Mutating an antibody Fv against YtxJ

The target is YtxJ, a redox-active protein of the bacillithiol system from Rhodothermus. The site spans several helices, a stretch of beta structure and the adjoining loops.

Target sequence: MRPEVPDLSLTPLTDEAGLEAALAHSYREPILLFKHSRWCGISHRVREDVLRVAAARSVPLYEVVVQTARPVSDAIARRLGIRHETPQAFVIYQGQVVFHASHYAITPDALNETLDQLDRACSSDG

Starting antibody Fv: VH: EVQLVESGGGLVKPGGSLKLSCAASGFTFGVLMMSWVRQTPEKRLEWVAMINVFIDIIYYPDSVKGRFTISRDNAKNTLYLQMSSLRSEDTAMYYCARRGPRGHRVYWGQGTLVTVSA VL: DIQMTQSPASQSASLGESVTITCLASQTIYVAVAWYQQKPGKSPQLLIYATDELADGVPSRFSGSGSGTKFSFKISSLQAEDFVSYYCQQHYSHIYTFGGGTKLEIK

Co-folded model of the target and the binder:
């Protein structure tokens, strides 16, 4: 029996090229983007929820750690036009933000509702 | 099938106003991004407005900012473009456009012609 | 606004040949370029997005490449229906911009 590997759908964002690759991928399918703060208890708590949603729905998850990738965190705010906060989560589709939330507003219910709306939109086009 | 039908174009004097409509059918309105694109008589394509209905964010280029307003009526499945302070350079065919799910297509209407002339 | 400089403005070619159209962005747009085809009297139609991703139903003779500021669009083995106009478009910024277009004419 192979040892279980933690969910590896998470892709760290460490430079702006990585951010642009993630946004380009969002044209194929919805993605999750998470701003994580190592020094924030809320960020650690909600991070597990984001990971579980990404795994359960097989949605690509991209994470920036603000303490180690400040330029990428700043690029996200500029590129997406949404004020920086931590923790902060985005659902992105076709290069556009379709959901964002910060702190305890980042919930599995909110993320799943957004993803369900996108699934319905994809189905309705036939 | 996805359909987008623009209407409301016509002849208008400089400084005038016009409201364009885009009637949408064949998809779930209000869950994907929609936009207005124009094509000038010189065949240049210009993106003039986009609405992200998920987070209620609207984008305009500087050429129309402050003069054009995009809006929607979800109950009628209709996208609007209110144009004011019209100039001769606003003369163009105006299309509404919507990117399909999964990024594989962009749907366009047939366009509605706006002519701004004294 | 990001300027997209498209060249050539027009090109003549024969059936079965290949052609390449180029767009230069005024700043890096990484991979965020799309290519559109427009037939006379019709609305534009998406061919390629994100540099090299083919849109739904687009034949494989259409291809794209590039990154950063320089992007290329190629049509291999030209068919009669390909002699129309083509536009690049950046989708990097929230304010999308198009190239000036290329009219492809049969020799």
């Amino acid at each position: 029996m192979r040892p279980e590997v933690p969910d590896l759908s998470l892709t760290p964002l460490t430079d702006e090229a990585g951010l642009e690759a993630a946004l380009a991928h969002s044209y194929r399918e919805p993605i999750l983007l998470f701003k994580h703060s190592r020094w924030c208890g809320i960020s650690h708590r909600v991070r597990e929820d984001v990971l579980r949603v990404a795994a359960a729905r097989s949605v690509p998850l991209y994470e920036v750690v603000v303490q180690t990738a400040r330029p990428v965190s700043d690029a996200i705010a500029r590129r997406l036009g949404i004020r920086h906060e931590t923790p902060q989560a985005f659902v992105i589709y076709q290069g556009q933000v379709v959901f964002h939330a910060s702190h305890y507003a980042i919930t599995p219910d909110a993320l799943n509702e957004t993803l369900d709306q996108l699934d319905r939109a994809c189905s309705s086009d036939g | 099938e996805v359909q987008l039908v623009e209407s409301g174009g016509g002849l208008v004097k400089p400084g005038g106003s016009l409201k364009l409509s885009c009637a949408a059918s064949g998809f779930t309105f209000g869950v994907l991004m929609m936009s207005w694109v124009r094509q000038t008589p010189e065949k240049r394509l210009e993106w003039v407005a986009m609405i992200n209905v998920f987070i209620d964010i609207i984008y305009y280029p500087d050429s129309v900012k402050g003069r054009f307003t995009i809006s929607r009526d979800n109950a009628k499945n209709t996208l609007y473009l209110q144009m004011s302070s019209l100039r001769s350079e606003d003369t163009a065919m105006y299309y509404c456009a919507r990117r399909g799910p999964r990024g594989h297509r962009v749907y366009w209407g047939q366009g509605t012609l706006v002519t701004v002339s004294a | 606004d990001i300027q997209m400089t498209q060249s050539p403005a027009s090109q003549s070619a024969s059936l079965g040949e290949s052609v390449t159209i180029t767009c230069l962005a005024s700043q890096t747009i990484y991979v965020a370029v799309a290519w559109y085809q427009q037939k006379p009297g019709k609305s534009p139609q998406l061919l390629i997005y994100a540099t090299d991703e083919l849109a739904d139903g687009v034949p494989s003779r259409f291809s794209g490449s590039g990154s950063g500021t320089k992007f290329s669009f190629k049509i291999s083995s030209l068919q009669a229906e390909d002699f129309v106009s083509y536009y690049c478009q950046q989708h990097y910024s929230h304010i999308y911009t198009f190239g000036g277009g290329t009219k492809l004419e049969i020799k």

Binder residues carry H: for the heavy chain or L: for the light, and target residues have no prefix. Numbering runs sequentially along each chain, without an antibody scheme. Each mutant is compared with its parent sequence, the best design up to that point. All structures and binding outcomes here are predicted by computation, and none is measured.

1. Is the H:I55V mutant likely to gain or lose affinity for the target? It is likely to lose a great deal. In CDR-H2, H:I55 rests against the target's strand residues V97 and H100. Valine is only one carbon smaller, yet the mutant cannot be placed reliably on the target. Isoleucine's extra reach may be needed to cover this patch, and it stays.

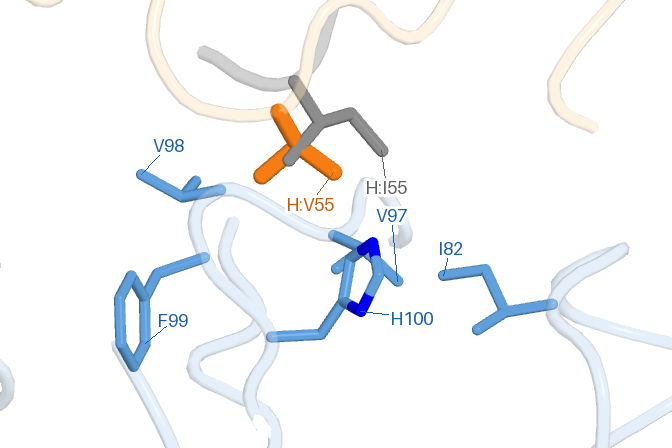
H:I55V near target I82, V97, V98, F99 and H100, with the old side chain gray, the new one orange and target residues blue. Only one of the repeated predictions is pictured each time, with dashes for its possible hydrogen bonds; only those that persist from model to model count as bonds in the text.

2. How does H:R99G fare against the target compared with the parent sequence? It is predicted to fare worse. The CDR-H3 arginine lies against Y27 and Q94, whereas glycine makes no lasting contact, and the hydrogen bond from L:Y30 to E16 also disappears. Removing the side chain probably leaves a gap and may loosen the loop, so the mutation is dropped.

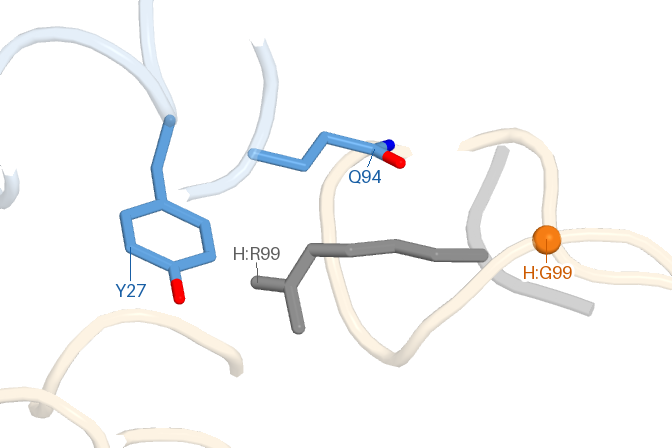
H:R99G with target Y27 and Q94.

3. Does H:N52L lose affinity for the target? Yes, a large loss is predicted. H:N52 in CDR-H2 hydrogen-bonds to the backbone of V97, and with leucine no dependable binding arrangement emerges. Leucine is similar in size but has no polar group, which suggests that this exposed backbone needs a hydrogen-bonding partner. The asparagine stays.

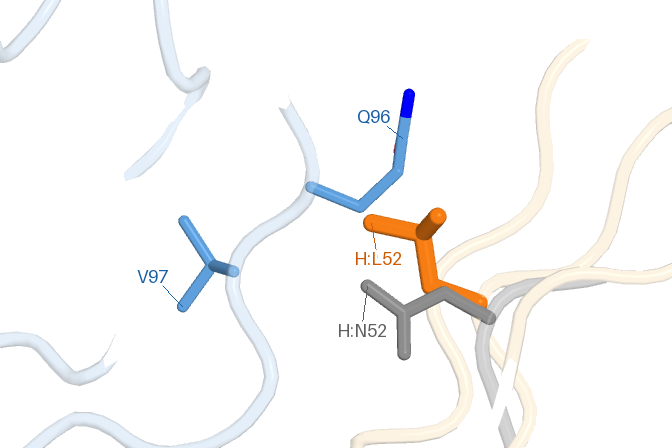
H:N52L with target Q96 and V97.

4. Should we expect H:R102K to gain or lose affinity? It is likely to gain. The CDR-H3 arginine touches C122 and makes a backbone hydrogen bond to Y93. Lysine keeps only the C122 contact, and the bond from L:Y30 to E16 is lost as well. These contacts do not explain the gain, but the mutant becomes the parent sequence.

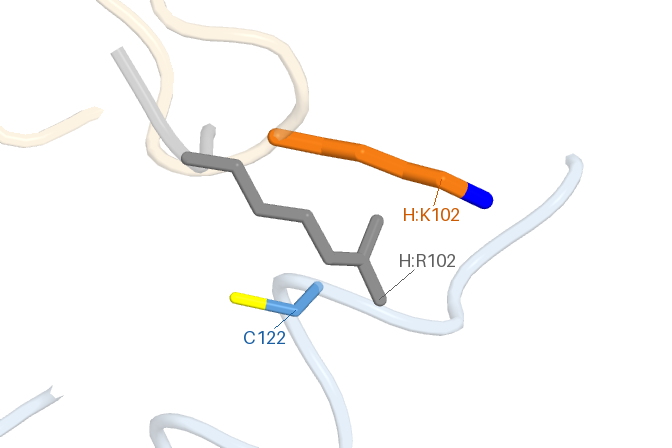
H:R102K beside target C122, with the old binder superimposed on the new pose.

5. How does L:Y92R compare with the parent sequence? It fares worse in the prediction. The CDR-L3 tyrosine lies against E20 and R79, with a backbone hydrogen bond to R79. Arginine preserves these contacts and adds a salt bridge to E20, but puts positive charge close to R79, while L:H94 loses its packing against L80. Repulsion and lost packing may outweigh the new bridge, and tyrosine is retained.

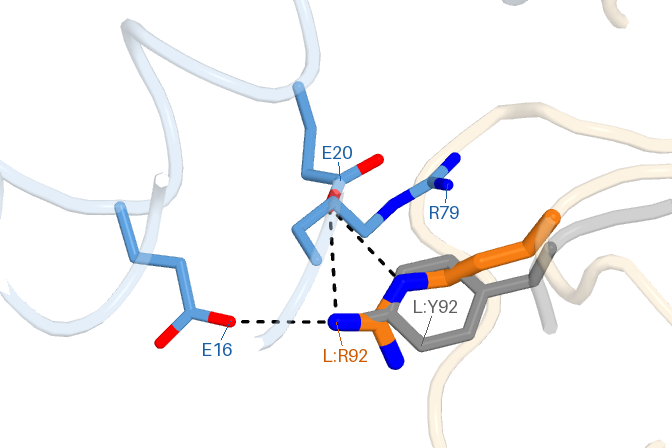
L:Y92R with target E16, E20 and R79.

6. Does L:Y96N lose affinity? Yes, it is predicted to. This CDR-L3 tyrosine only grazes the target's Q96 in the parent sequence, and asparagine has no stable contact, although L:Y30 regains its bond to E16. So faint a contact hardly explains the loss; perhaps the ring also supports the neighbouring loops. The mutation is discarded.

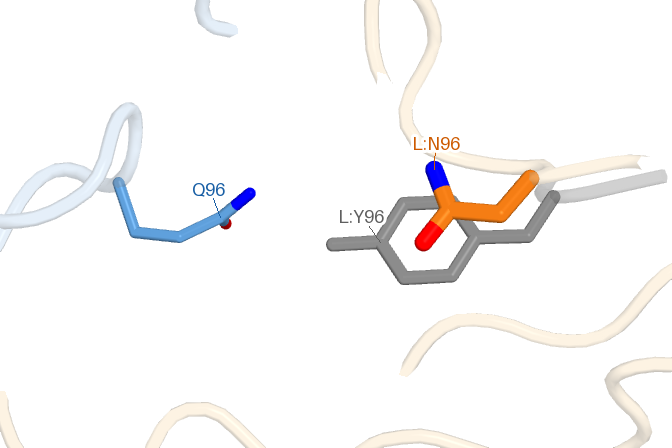
L:Y96N with target Q96.

7. Is H:F27L likely to gain or lose affinity? Likely neither; affinity probably holds. The CDR-H1 phenylalanine just brushes D125, and leucine makes no persistent contact, while H:I55 picks up V98. The ring seems to contribute little directly, and the parent sequence is unchanged.

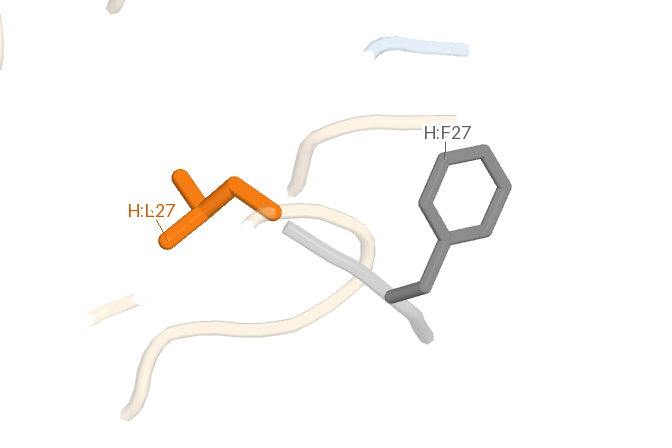
H:F27L with the old binder superimposed on the new pose and no target residue near enough to draw.

8. How does H:F29S fare against the target? It is predicted to fare better than the parent sequence. Both phenylalanine and serine touch D125 from CDR-H1, so the contact changes lie elsewhere. H:F54 now meets Q117, L:A50 meets Y27 and L:Y92 hydrogen-bonds to E20, while H:P101 loses its backbone bond to Q94. A small polar residue may suit the target's acidic tail and let the Fv settle differently. The mutation is carried forward.

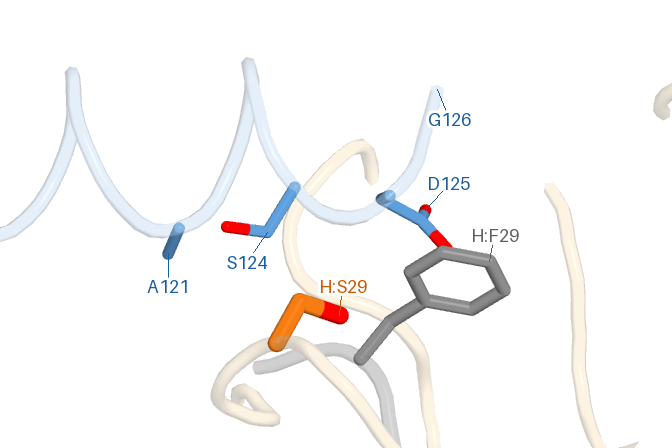
H:F29S with target A121, S124, D125 and G126.

9. Does L:Y92L lose affinity for the target? Yes, predicted affinity falls sharply. Tyrosine now hydrogen-bonds to E20 and R79, besides its backbone bond and packing with R79. Leucine keeps only the packing. Around the target's Q96, H:L32 trades a backbone bond for simple contact, H:N52 lets go and L:Y96 gains a hydrogen bond. Taken with the arginine mutant, this suggests that an uncharged, hydrogen-bonding ring suits the oppositely charged E20 and R79. Tyrosine stays.

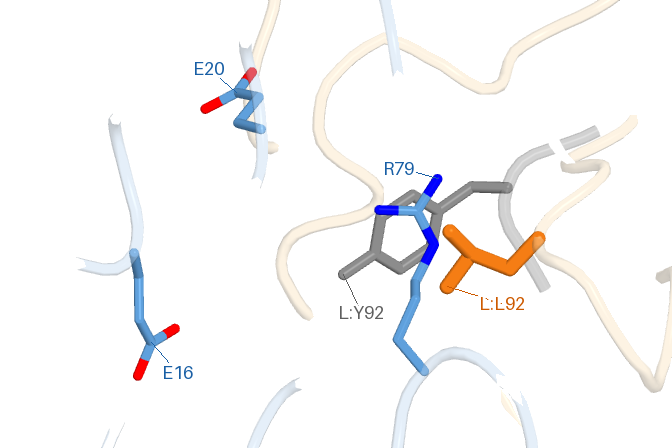
L:Y92L with target E16, E20 and R79.

10. Would H:N52Q be expected to gain or lose affinity? It is likely to lose. Asparagine nestles against Q96 and hydrogen-bonds to both Q96 and the V97 backbone; glutamine keeps only the Q96 bond. L:Y96 gains a bond to Q96, but the bonds from H:L32 to Q96 and L:Y92 to E20 go, as does the contact of H:F54 with Q117. Since leucine also does poorly, both length and polarity appear to matter. Asparagine is kept.

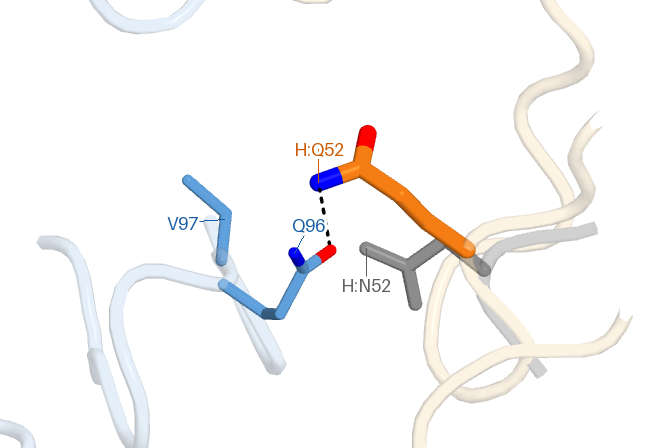
H:N52Q with target Q96 and V97.

11. How does H:F54H measure up to the parent sequence? It is predicted to fare far worse. From CDR-H2, phenylalanine spans V98 on the strand and Q117 and L118 on a helix, whereas histidine reaches only V98. The smaller, more polar ring probably covers this largely hydrophobic patch poorly, and the mutation is dropped.

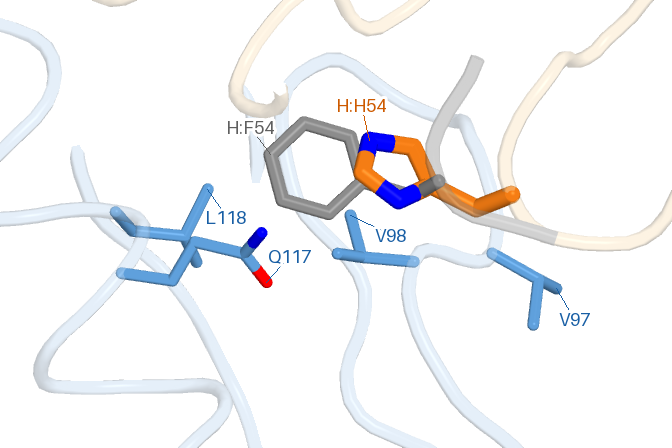
H:F54H with target V97, V98, Q117 and L118.

12. Does H:H104Y lose affinity? No, it is predicted to gain. The CDR-H3 histidine has no consistent contact with the target, but tyrosine settles against Y27 and Q94, and H:P101 recovers its backbone bond to Q94. The longer aromatic side chain plausibly fills unused space and steadies the loop. This mutant becomes the parent sequence.

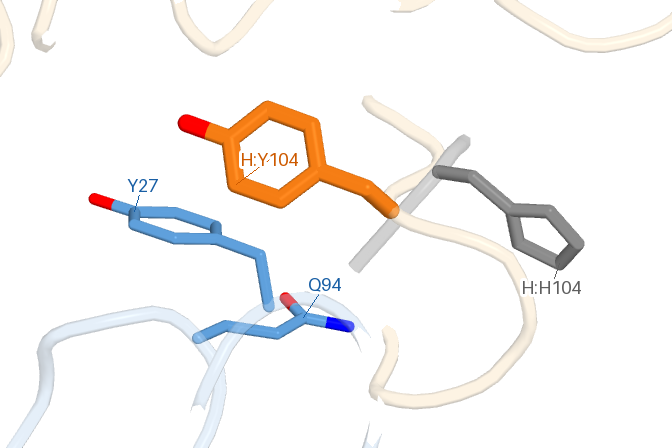
H:H104Y with target Y27 and Q94.

13. Is H:P101L likely to gain or lose affinity? Probably neither; it is expected to hold. Leucine keeps this CDR-H3 proline's contacts with Y93 and A121 and adds L118, but gives up the backbone bond to Q94. Elsewhere, H:R99 gains a bond to the Q94 backbone and L:Y96 to Q96, while H:L32 and H:N52 lose theirs to Q96, and H:L32 shifts its packing from Y93 to Q96. The exchanges seem to cancel, and proline remains.

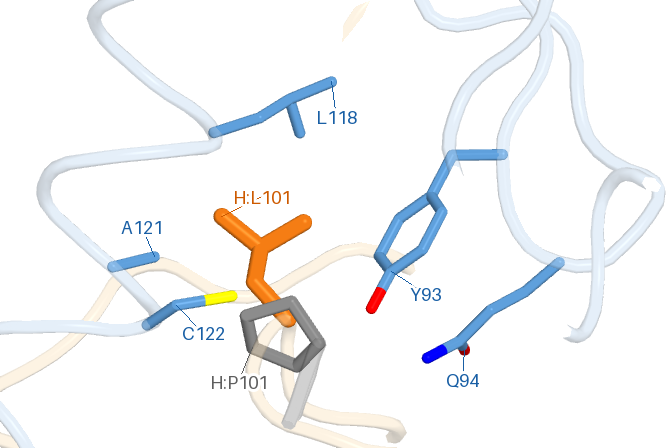
H:P101L with target Y93, Q94, L118, A121 and C122.

14. How does L:Y30F fare beside the parent sequence? It fares about equally in the prediction. The CDR-L1 tyrosine leans on E20, and phenylalanine touches both E20 and E16. The hydroxyl makes no hydrogen bond to the target in this parent sequence, which may be why it is dispensable. The mutation is not adopted.

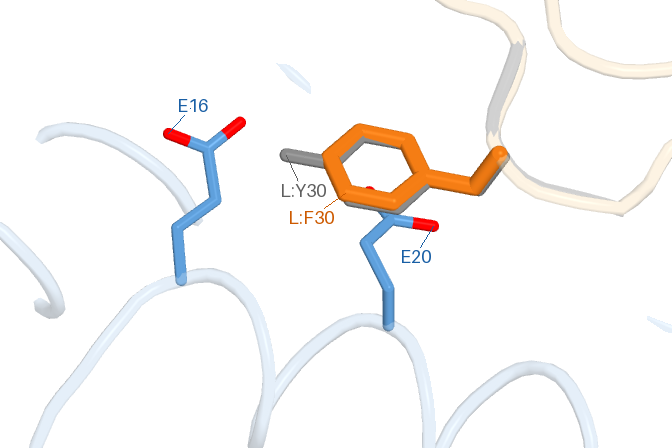
L:Y30F with target E16 and E20.

15. Does L:H94N lose affinity for the target? No, predicted affinity is preserved. The CDR-L3 histidine sits against L80, while asparagine only skims L80 and G81. Close packing here appears to add little, and the parent sequence stands.

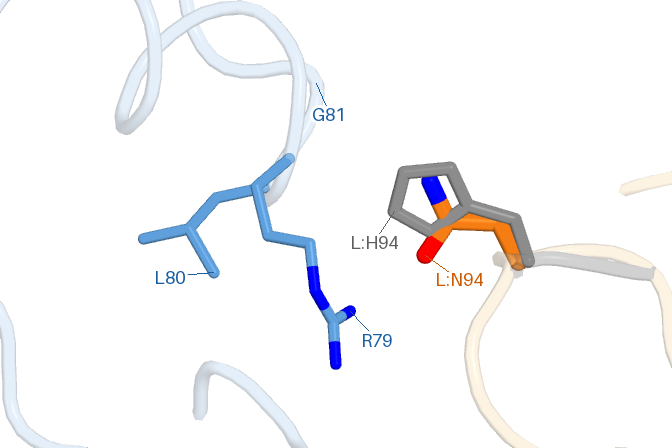
L:H94N with target R79, L80 and G81.

The best design overall is H:F29S/H:R102K/H:H104Y. It is predicted to bind far better than the starting Fv, and its interface is modelled with confidence.

Final sequence: VH: EVQLVESGGGLVKPGGSLKLSCAASGFTSGVLMMSWVRQTPEKRLEWVAMINVFIDIIYYPDSVKGRFTISRDNAKNTLYLQMSSLRSEDTAMYYCARRGPKGYRVYWGQGTLVTVSA VL: DIQMTQSPASQSASLGESVTITCLASQTIYVAVAWYQQKPGKSPQLLIYATDELADGVPSRFSGSGSGTKFSFKISSLQAEDFVSYYCQQHYSHIYTFGGGTKLEIK

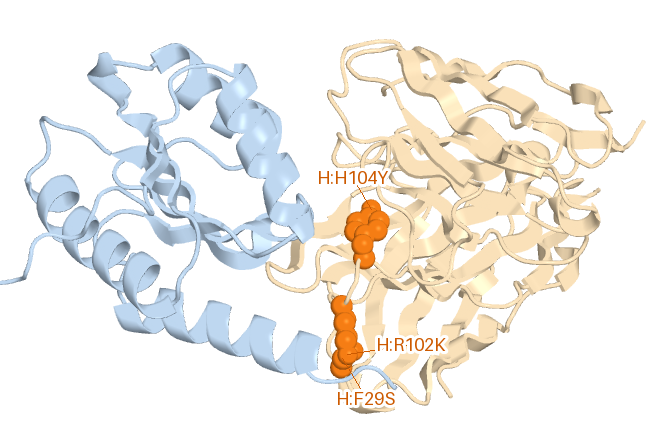
The final complex, with the target pale blue, the binder pale orange and the side chains changed by H:F29S/H:R102K/H:H104Y as orange spheres.

What does this target want from a binder? The predictions favor a CDR-H2 closely fitted to the strand from Q96 to H100. That means a short amide at H:52 to bond with Q96 and the V97 backbone, a hydrophobic ring at H:54 between V98 and L118, and isoleucine's full length at H:55. On the light chain, they favor tyrosine at L:92, bridging E20 and R79.

Around Y27 and Q94, they favor arginine at H:99 and tyrosine at H:104. L:Y49 and L:H91 also contact Y27, and L:E53 forms a salt bridge with R28, though no mutant tests them. Serine at H:29, lysine at H:102 and tyrosine at L:96 are preferred for less evident reasons, while H:27, H:101, L:30 and L:94 tolerate the substitutions tried.

The predictions argue against shortening H:I55, making H:F54 more polar, lengthening H:N52 or removing its polarity, and trimming H:R99 or L:Y96. At L:92, they disfavor both an aliphatic side chain and a positive charge beside R79, even when that charge brings a salt bridge.